Our target was the bacterial addiction module toxin RelE: MKLEFIYYSTRVERVILGLPKDLLTDFFAVQKMMIENGPNLGLPYTRAMGDGLFEIRLEAKDNIARVFYCTFKKSNIVILHSFIKKTRTTPDRELQLAKKRLKEVKQNG

The starting binder was this nanobody, numbered sequentially along its chain: DVQLQESGGGLVQAGGSLRLSCAASGSIDDFDYVGWWRQAPGKEREFVARIFPRLGPSLADSVKGRFTISIDSAENTLALQMNRLKPEDTAVYYCFAHDYGSYWGQGTQVTVSS

Co-folded model of the target and the binder:
Amino acid sequence: MKLEFIYYSTRVERVILGLPKDLLTDFFAVQKMMIENGPNLGLPYTRAMGDGLFEIRLEAKDNIARVFYCTFKKSNIVILHSFIKKTRTTPDRELQLAKKRLKEVKQNG
Amino acid sequence: DVQLQESGGGLVQAGGSLRLSCAASGSIDDFDYVGWWRQAPGKEREFVARIFPRLGPSLADSVKGRFTISIDSAENTLALQMNRLKPEDTAVYYCFAHDYGSYWGQGTQVTVSS
């Protein structure tokens, strides 16, 4: 059974596809590895955040981004939220939005 | 400015069925999700069902197996099929849509007599 990536919404998809080209290239590379090896690659590519929340860790020459996701039903990865990282720590508002969306998705699932 | 208009409410005997409909001024497929909430007299508004265009439907435990939510993309409408209705389902039912903001319809009364 092959992993499928589903975006939480059209707007989440647009944000991902609008990432700087080098970050977007990195995203597709990690996505391919996840399809081949499973939803939890581990560091340096992904990290489990607890309670079913995960992050994809994107890094390029001048930019760092994080993409929050969860598993959904048998074979789906739901992309919940992404942002370009401006500090060493994740801003709390980005994490809380991802957690809110995770809760919404789990209530469906 | 999003406008939501409910229809299909009414009086029905316990065990009966109703189908609610919600028309939206914007494309339903462009929201994060759309759904139904309800409010009984003297109670807080509660979640009934929602549907993510990308992820599919989710229903509150109290209505699972009895209610079905769907989108008709061609007609740009949201529907709630309510079967095996109980007096406890008596409430004003609100159509709801979410994207950057939250949008509510005016509500439609559903009354289930015993």

Every structure and every statement about binding here came from computation, and none from experiment.

The first variant was P57H, in the binder's CDR2, where the proline only grazed the target's Asn108. It was predicted to be strongly affinity-lowering. The histidine variant could not be placed on the target with confidence. So light a contact hardly explained this, but proline restricts the backbone and may have held the loop in shape.

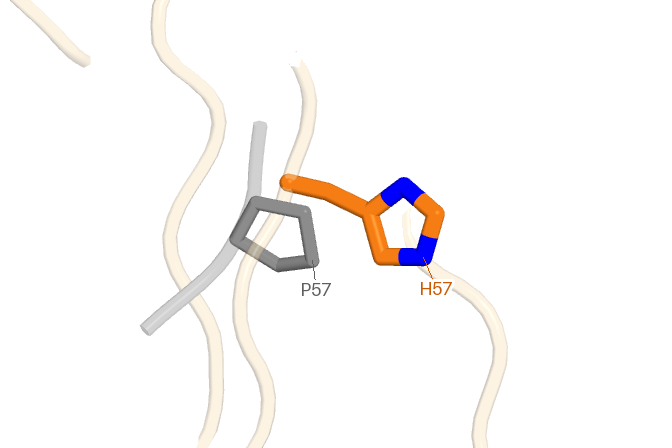
P57H, with the old side chain gray and the new one orange; target residues are blue in close-ups, though none is near enough here. These views use one predicted model apiece and draw its polar contacts as dashes; the discussion ignores those that don't recur across predictions.

F52N, in the same loop, replaced a ring that lay against the target's Tyr8, Glu104 and Asn108. The computed binding call was a large loss. No reliable complex emerged, probably because a small, polar asparagine could not cover the surface that the phenylalanine had covered.

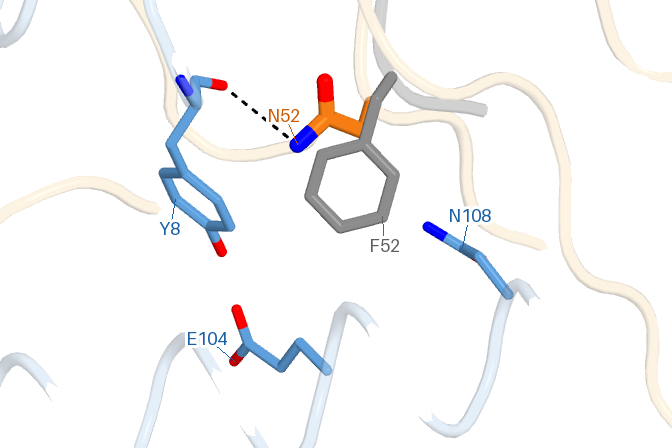
F52N beside the target's Tyr8, Glu104 and Asn108.

R50I/Y100N changed two binder loops. Arg50 in CDR2 hydrogen-bonded to the target's Gln107, and Tyr100 in CDR3 rested on the target's Arg11. Predicted binding deteriorated sharply, and the binder's position became uncertain. Losing the hydrogen bond, the aromatic contact or both could have been responsible.

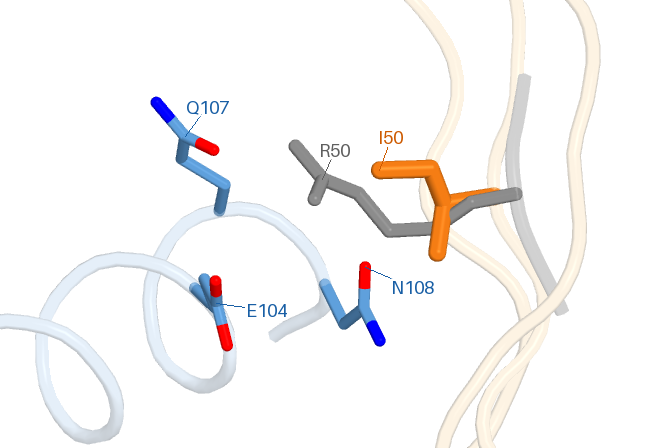
R50I, laid onto the earlier design's pose, with the target's Glu104, Gln107 and Asn108.

S58Y replaced a CDR2 serine that touched the target's Asn108 and hydrogen-bonded to the backbone there and at Gln107. With this edit introduced, the predicted affinity rose, and the variant became the running best.

The tyrosine gave up those hydrogen bonds and leaned against both residues. Elsewhere, the binder's Arg50 gained hydrogen bonds to the target's Asn108 and Glu104 backbone, and the backbone of the binder's Asp29 gained one to the target's Thr10, while the binder's Phe52 came away from Glu104. The larger ring may have covered the target's C-terminal tail better and helped the neighboring residues settle.

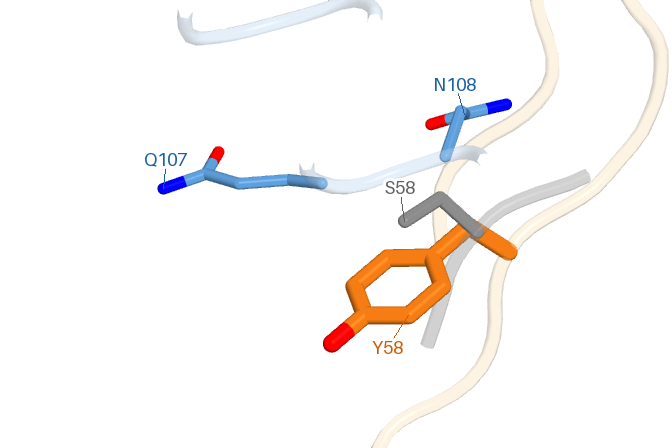
S58Y with the target's Gln107 and Asn108.

On that Tyr58 design, D32T/Y33D altered two neighbors in CDR1. Asp32 touched the target's Tyr8, hydrogen-bonded to its Ser9 and formed a salt bridge with its Arg11, while Tyr33 lay against the target's Glu104 and hydrogen-bonded to it. The prediction marked the variant as strongly affinity-lowering, with no trustworthy bound structure. It had removed a favorable charge pair and put an acid near another acid, and either could have done the damage.

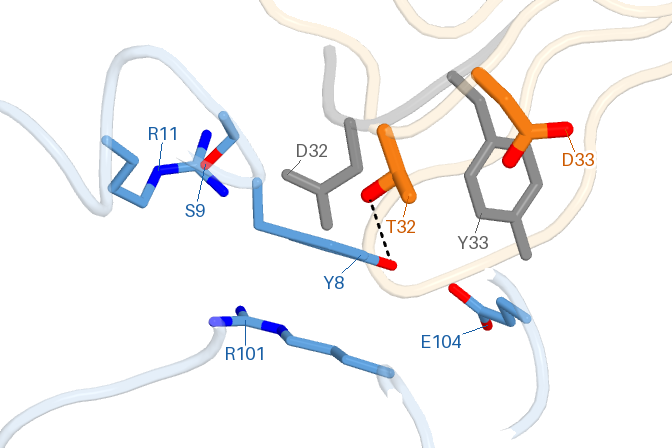
D32T/Y33D among the target's Tyr8, Ser9, Arg11, Arg101 and Glu104.

R54H took us back to CDR2. The arginine ran along the target's Tyr7, Tyr8 and Ser9, hydrogen-bonded to its Thr10 and formed a salt bridge with its Glu13. The modelled binding call was a loss.

Histidine still met Ser9 and hydrogen-bonded to Thr10, but the Glu13 bridge and both tyrosine contacts were gone. The binder's Asp99 also lost its packing and salt bridge with the target's Arg11, although the binder's Leu55 picked up the target's Val105. A shorter, mostly neutral side chain was probably a poor partner for Glu13.

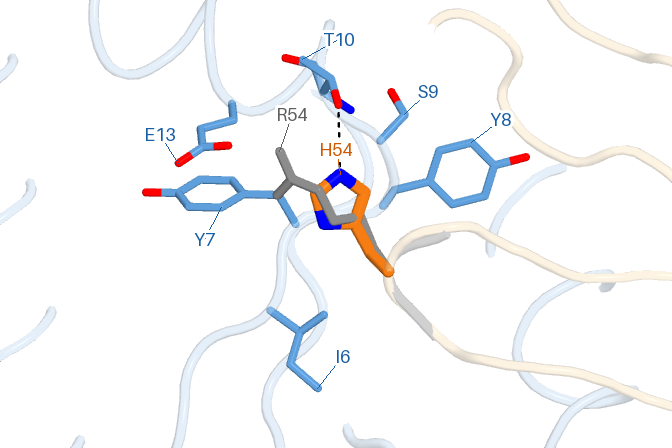
R54H along the target's Ile6 through Thr10 and Glu13.

L55T changed the next CDR2 residue, a leucine nestled against the target's Ile6, Phe72 and Val78. Binding was predicted to deteriorate severely, and no convincing placement was found. Those strand residues formed a hydrophobic patch, for which threonine was likely too small and too polar.

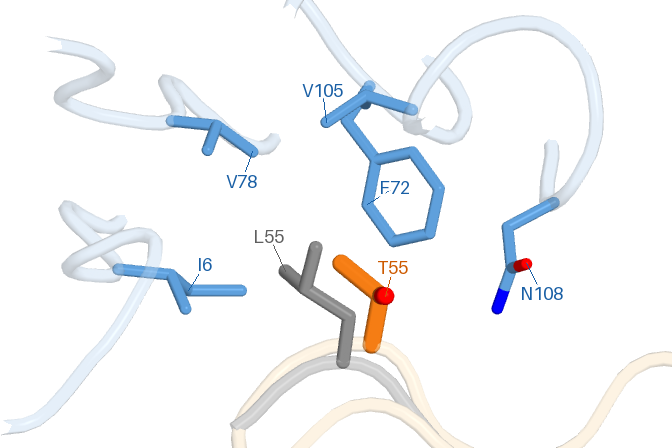
L55T, laid onto the earlier design's pose, near the target's Ile6, Phe72 and Val78.

Y33L exchanged the CDR1 tyrosine that both touched and hydrogen-bonded to the target's Glu104. With leucine there, the computed affinity fell steeply. The complex could not be modelled confidently, which suggested that hydrophobic bulk was no substitute for a ring carrying a hydroxyl.

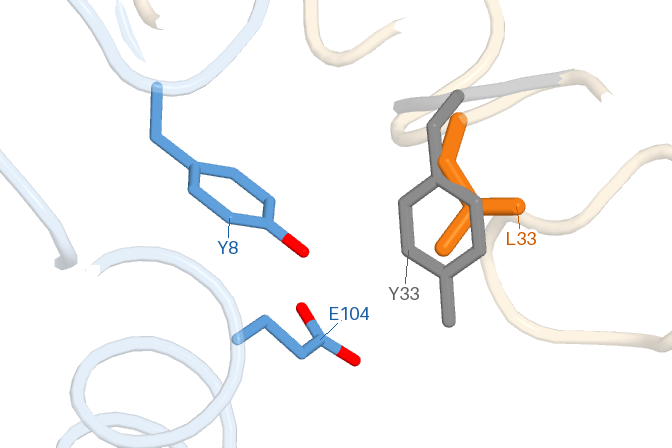
Y33L, laid onto the earlier design's pose, with the target's Tyr8 and Glu104.

R54K again replaced the CDR2 arginine that spanned the target's Tyr7 through Thr10 and paired with its Glu13. The variant was predicted to be affinity-lowering.

Lysine kept the packing and the salt bridge but lost the hydrogen bond to Thr10. The binder's Arg50 also lost its bond to the target's Glu104 backbone, and the binder's Leu55 and Asp99 stopped packing against the target's Phe72 and Arg11, respectively. Histidine had kept Thr10 and lysine had kept Glu13, so arginine's advantage seemed to be that its broad, charged tip served both.

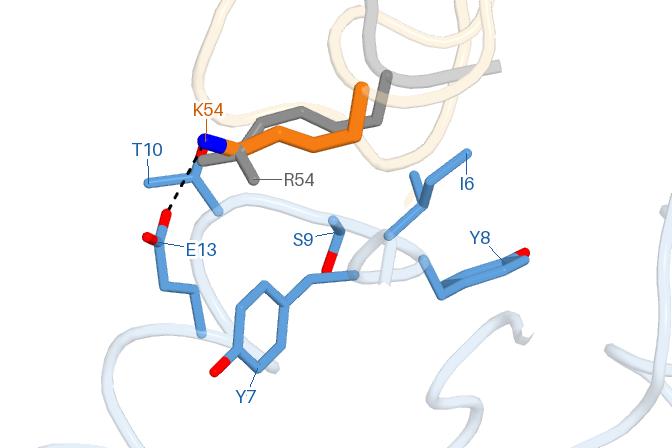
R54K along the target's Ile6 through Thr10 and Glu13.

D30E/L55I combined edits in CDR1 and CDR2. Asp30 hydrogen-bonded through its backbone to the target's Arg11, and Leu55 sat on the target's Ile6, Phe72 and Val78. Predicted binding improved, and both edits joined S58Y in the running best.

Glu30 kept the backbone bond and added a salt bridge to the target's Arg14, plausibly thanks to its extra length. Ile55 stayed on Phe72 and traded Ile6 and Val78 for the target's Tyr8. Meanwhile, the binder's Asp99 lost its packing and salt bridge with Arg11. The new charge pair or the shifted hydrophobic fit may have outweighed that, but neither edit was tried alone.

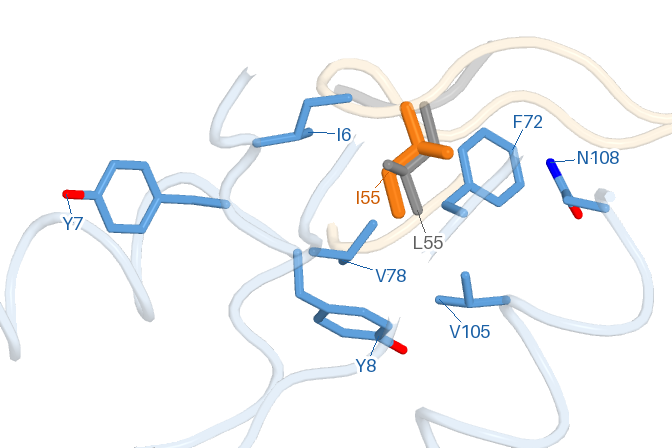
L55I among the target's Ile6, Tyr8, Phe72 and Val78.

D32K/R54K put lysines in CDR1 and CDR2. Asp32 touched the target's Tyr8 and paired with its Arg11, while Arg54 now lay along the target's Tyr8 through Thr10, bonding to Thr10 and Glu13. With the pair introduced, the expected affinity fell a long way, and no dependable complex was found. R54K alone had cost less on the previous running best, so repulsion between Lys32 and the target's Arg11 probably added to the harm.

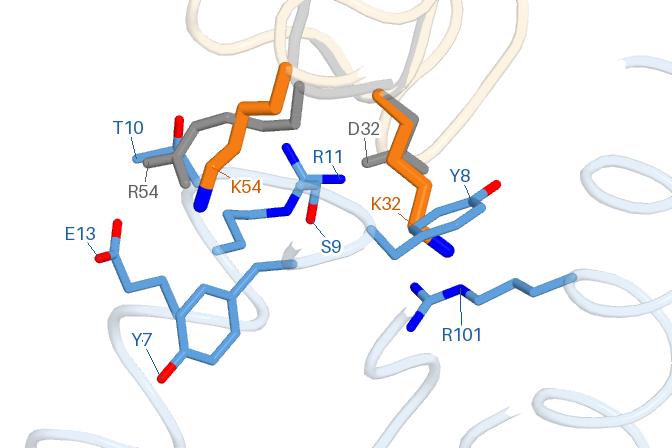
D32K/R54K, laid onto the earlier design's pose, with the target's Tyr8, Thr10, Arg11 and Glu13.

R54H was then tried on the design carrying Glu30 and Ile55, where the arginine made those same contacts with the target's Tyr8, Ser9, Thr10 and Glu13. It was computed to be strongly affinity-lowering. Histidine touched Ser9 and Thr10 and hydrogen-bonded to the latter, but missed Tyr8 and Glu13. The missing salt bridge was again a likely cause, though the contacts did not explain why the penalty was larger this time.

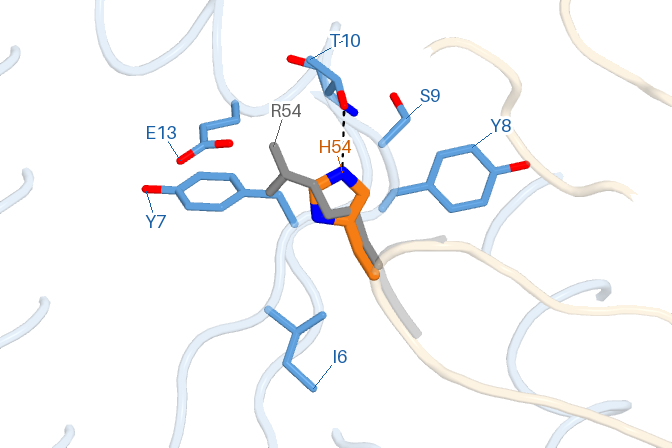
R54H near the target's Tyr8, Ser9, Thr10 and Glu13.

Y58N/H98L replaced the CDR2 tyrosine resting on the target's Gln107 and Asn108, along with a CDR3 histidine that hydrogen-bonded to the target's Lys100. The predicted binding call was a heavy loss, and the binder had no clear place on the target. Asparagine lacked the ring's surface and leucine could not make the hydrogen bond, so either edit might have mattered.

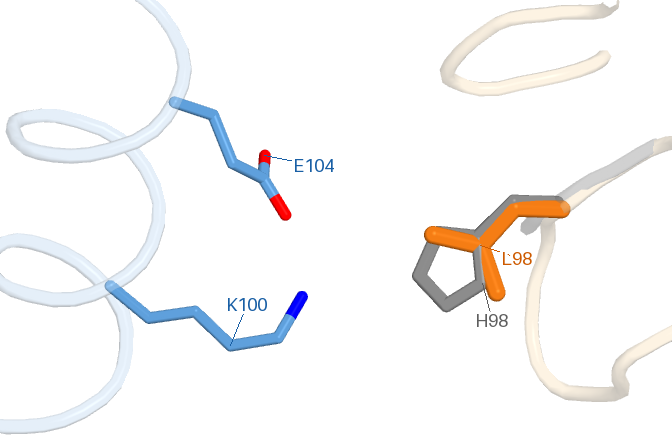
H98L, laid onto the earlier design's pose, with the target's Lys100 and Glu104.

R54A/P57M made two edits within CDR2. Arg54 engaged the target's Tyr8 through Thr10 and Glu13, whereas Pro57 merely brushed the target's Asn108. Modelled binding deteriorated greatly, leaving no credible bound arrangement. Alanine could supply none of arginine's polar contacts, and removing the proline may have loosened the loop. Both positions had already fared badly with other single edits.

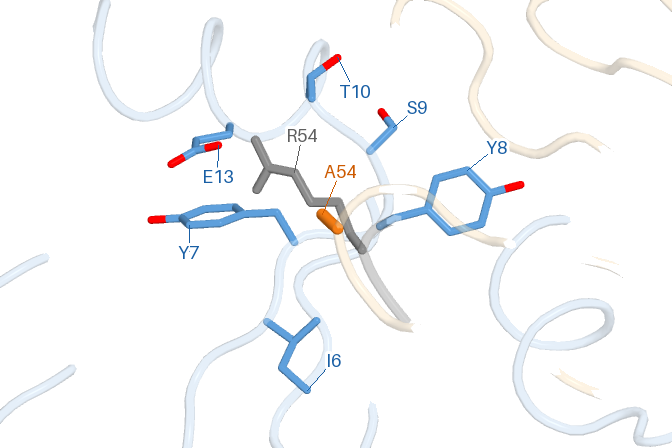
R54A beside the target's Ile6 through Thr10 and Glu13.

Y33F removed the hydroxyl from the CDR1 tyrosine that lay on the target's Glu104 and hydrogen-bonded to it. With this edit, the predicted affinity fell sharply. Although the ring remained, the binder could no longer be positioned reliably. Taken with Y33L, this pointed to the hydrogen bond to Glu104 as an important anchor.

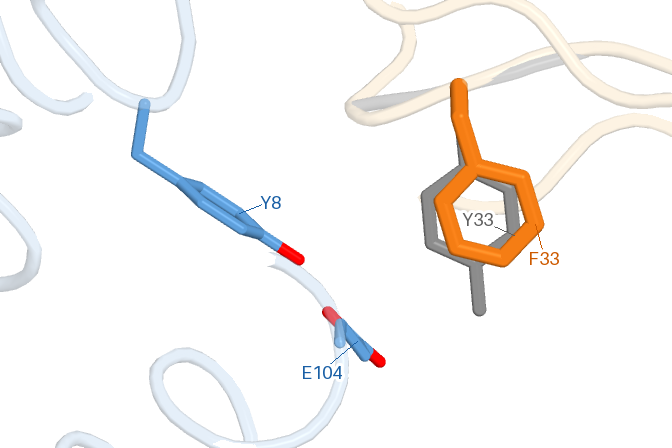
Y33F, laid onto the earlier design's pose, with the target's Tyr8 and Glu104.

R50F exchanged the CDR2 arginine that hydrogen-bonded to the target's Gln107, Asn108 and Glu104 backbone. The variant was predicted to be severely affinity-lowering and gave no well-defined complex. The end of the target's helix and the tail beyond it offered hydrogen-bond acceptors, which a phenyl ring presumably left unsatisfied. The earlier variant containing Ile50 fitted that reading too.

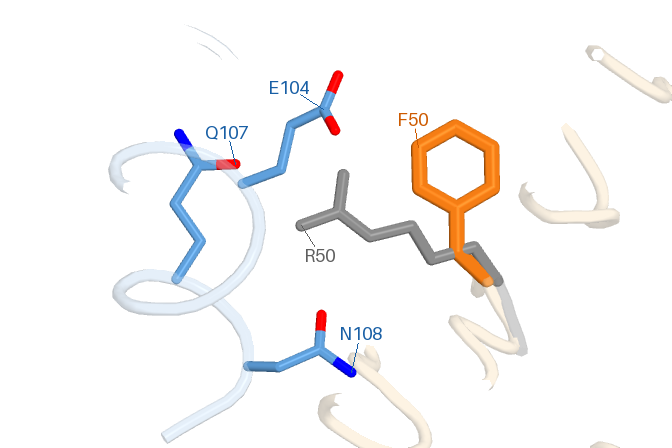
R50F, laid onto the earlier design's pose, with the target's Glu104, Gln107 and Asn108.

D99S changed a CDR3 aspartate that by now only skimmed the target's Arg11. The computed binding call was a gain, and the edit was carried into the running best.

Serine touched Arg11 just as lightly, and the differences appeared over in CDR2. The binder's Tyr58 now met the target's Phe72 and hydrogen-bonded to its Val105 backbone. The binder's Arg50 swapped its bonds to the target's Gln107 and Asn108 for one to the Gln107 backbone, and the binder's Phe52 left Asn108. Shedding a little-used charge may have let the binder reseat, but the local contacts did not explain the gain.

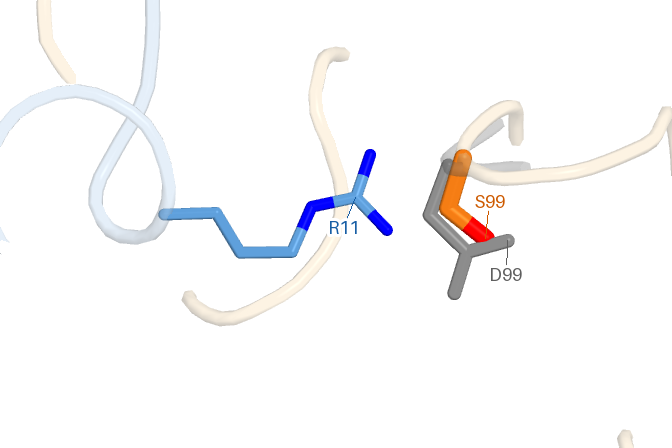
D99S with the target's Arg11.

Y58W/S99P revisited two edited positions. Tyr58 in CDR2 lay against the target's Phe72 and Val105 and bonded to the Val105 backbone, while Ser99 in CDR3 grazed the target's Arg11. Predicted binding deteriorated markedly.

Tryptophan kept both packing partners and added the target's Asn108, but lost the hydrogen bond. Proline made no lasting contact with the target. The missing hydroxyl or a stiffened CDR3 could each have accounted for the result.

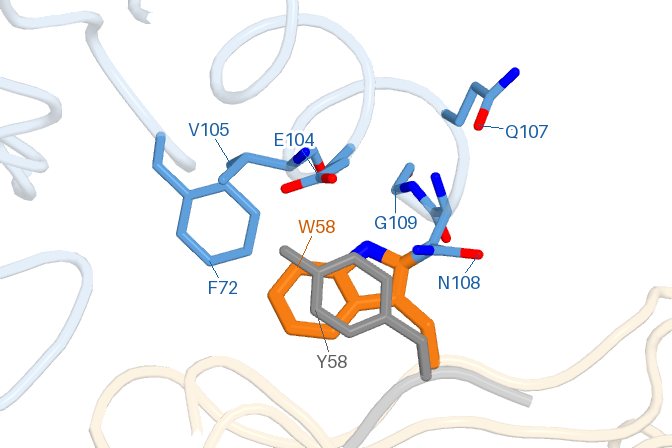
Y58W among the target's Phe72, Val105 and Asn108.

I55K replaced the CDR2 isoleucine that sat against the target's Tyr8 and Phe72. With lysine introduced, the modelled affinity fell far, and no confident structure of the complex emerged. Burying a charge on this hydrophobic patch was probably costly, in keeping with the earlier result for polar threonine.

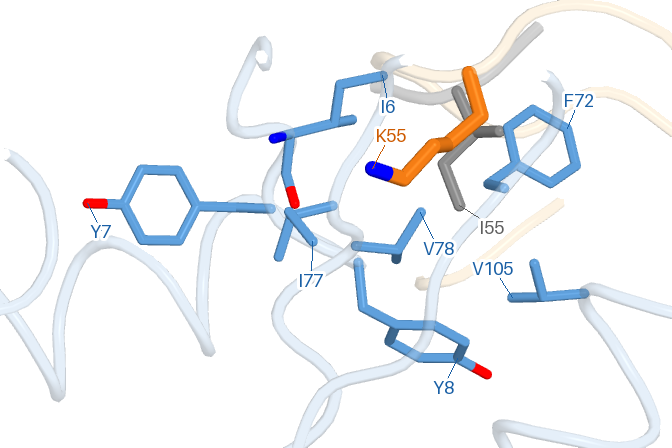
I55K, laid onto the earlier design's pose, near the target's Ile6, Tyr8, Phe72 and Val78.

The best design overall therefore carried D30E/L55I/S58Y/D99S. It was predicted to bind far better than the start, with moderate confidence in the modelled interface. Its sequence was: DVQLQESGGGLVQAGGSLRLSCAASGSIDEFDYVGWWRQAPGKEREFVARIFPRIGPYLADSVKGRFTISIDSAENTLALQMNRLKPEDTAVYYCFAHSYGSYWGQGTQVTVSS

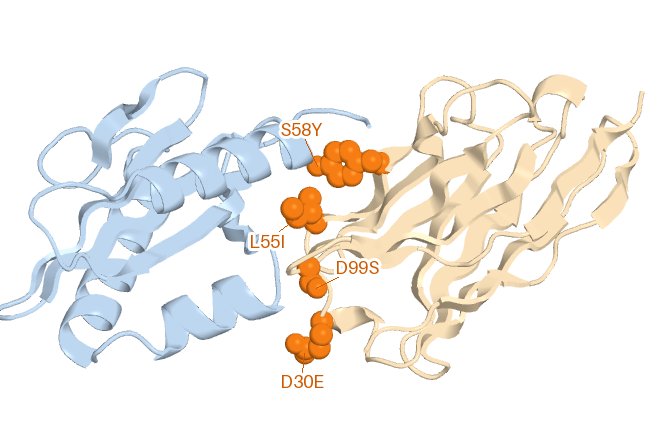
The final complex, with the target pale blue, the binder pale orange and the side chains of D30E/L55I/S58Y/D99S as orange spheres.

So what did RelE want from a binder? Around the target's Tyr8 through Arg14, the predictions favored complementary charges. The binder's Asp32 paired with the target's Arg11, its Glu30 with the target's Arg14, and its Arg54 with the target's Glu13 while also bonding to Thr10. Beside that stretch, they favored nonpolar side chains, with the binder's Phe52 on the target's Tyr8 and isoleucine or leucine at binder position 55 on the target's Phe72. Glu30 and Ile55 were supported only as a pair.

Toward the target's C-terminus, the predictions favored hydrogen-bond donors. The binder's Tyr33 served the target's Glu104, its Arg50 the target's backbone at Glu104 and Gln107, and its Tyr58 the target's Val105 backbone, with the ring adding packing. They also preferred proline at binder position 57 and serine at 99, although neither made much contact.

The things to avoid, by these predictions, were polar or charged side chains at binder positions 52 and 55, replacements for its Arg50 or Arg54, loss of its Tyr33 hydroxyl, and probably a positive charge facing the target's Arg11.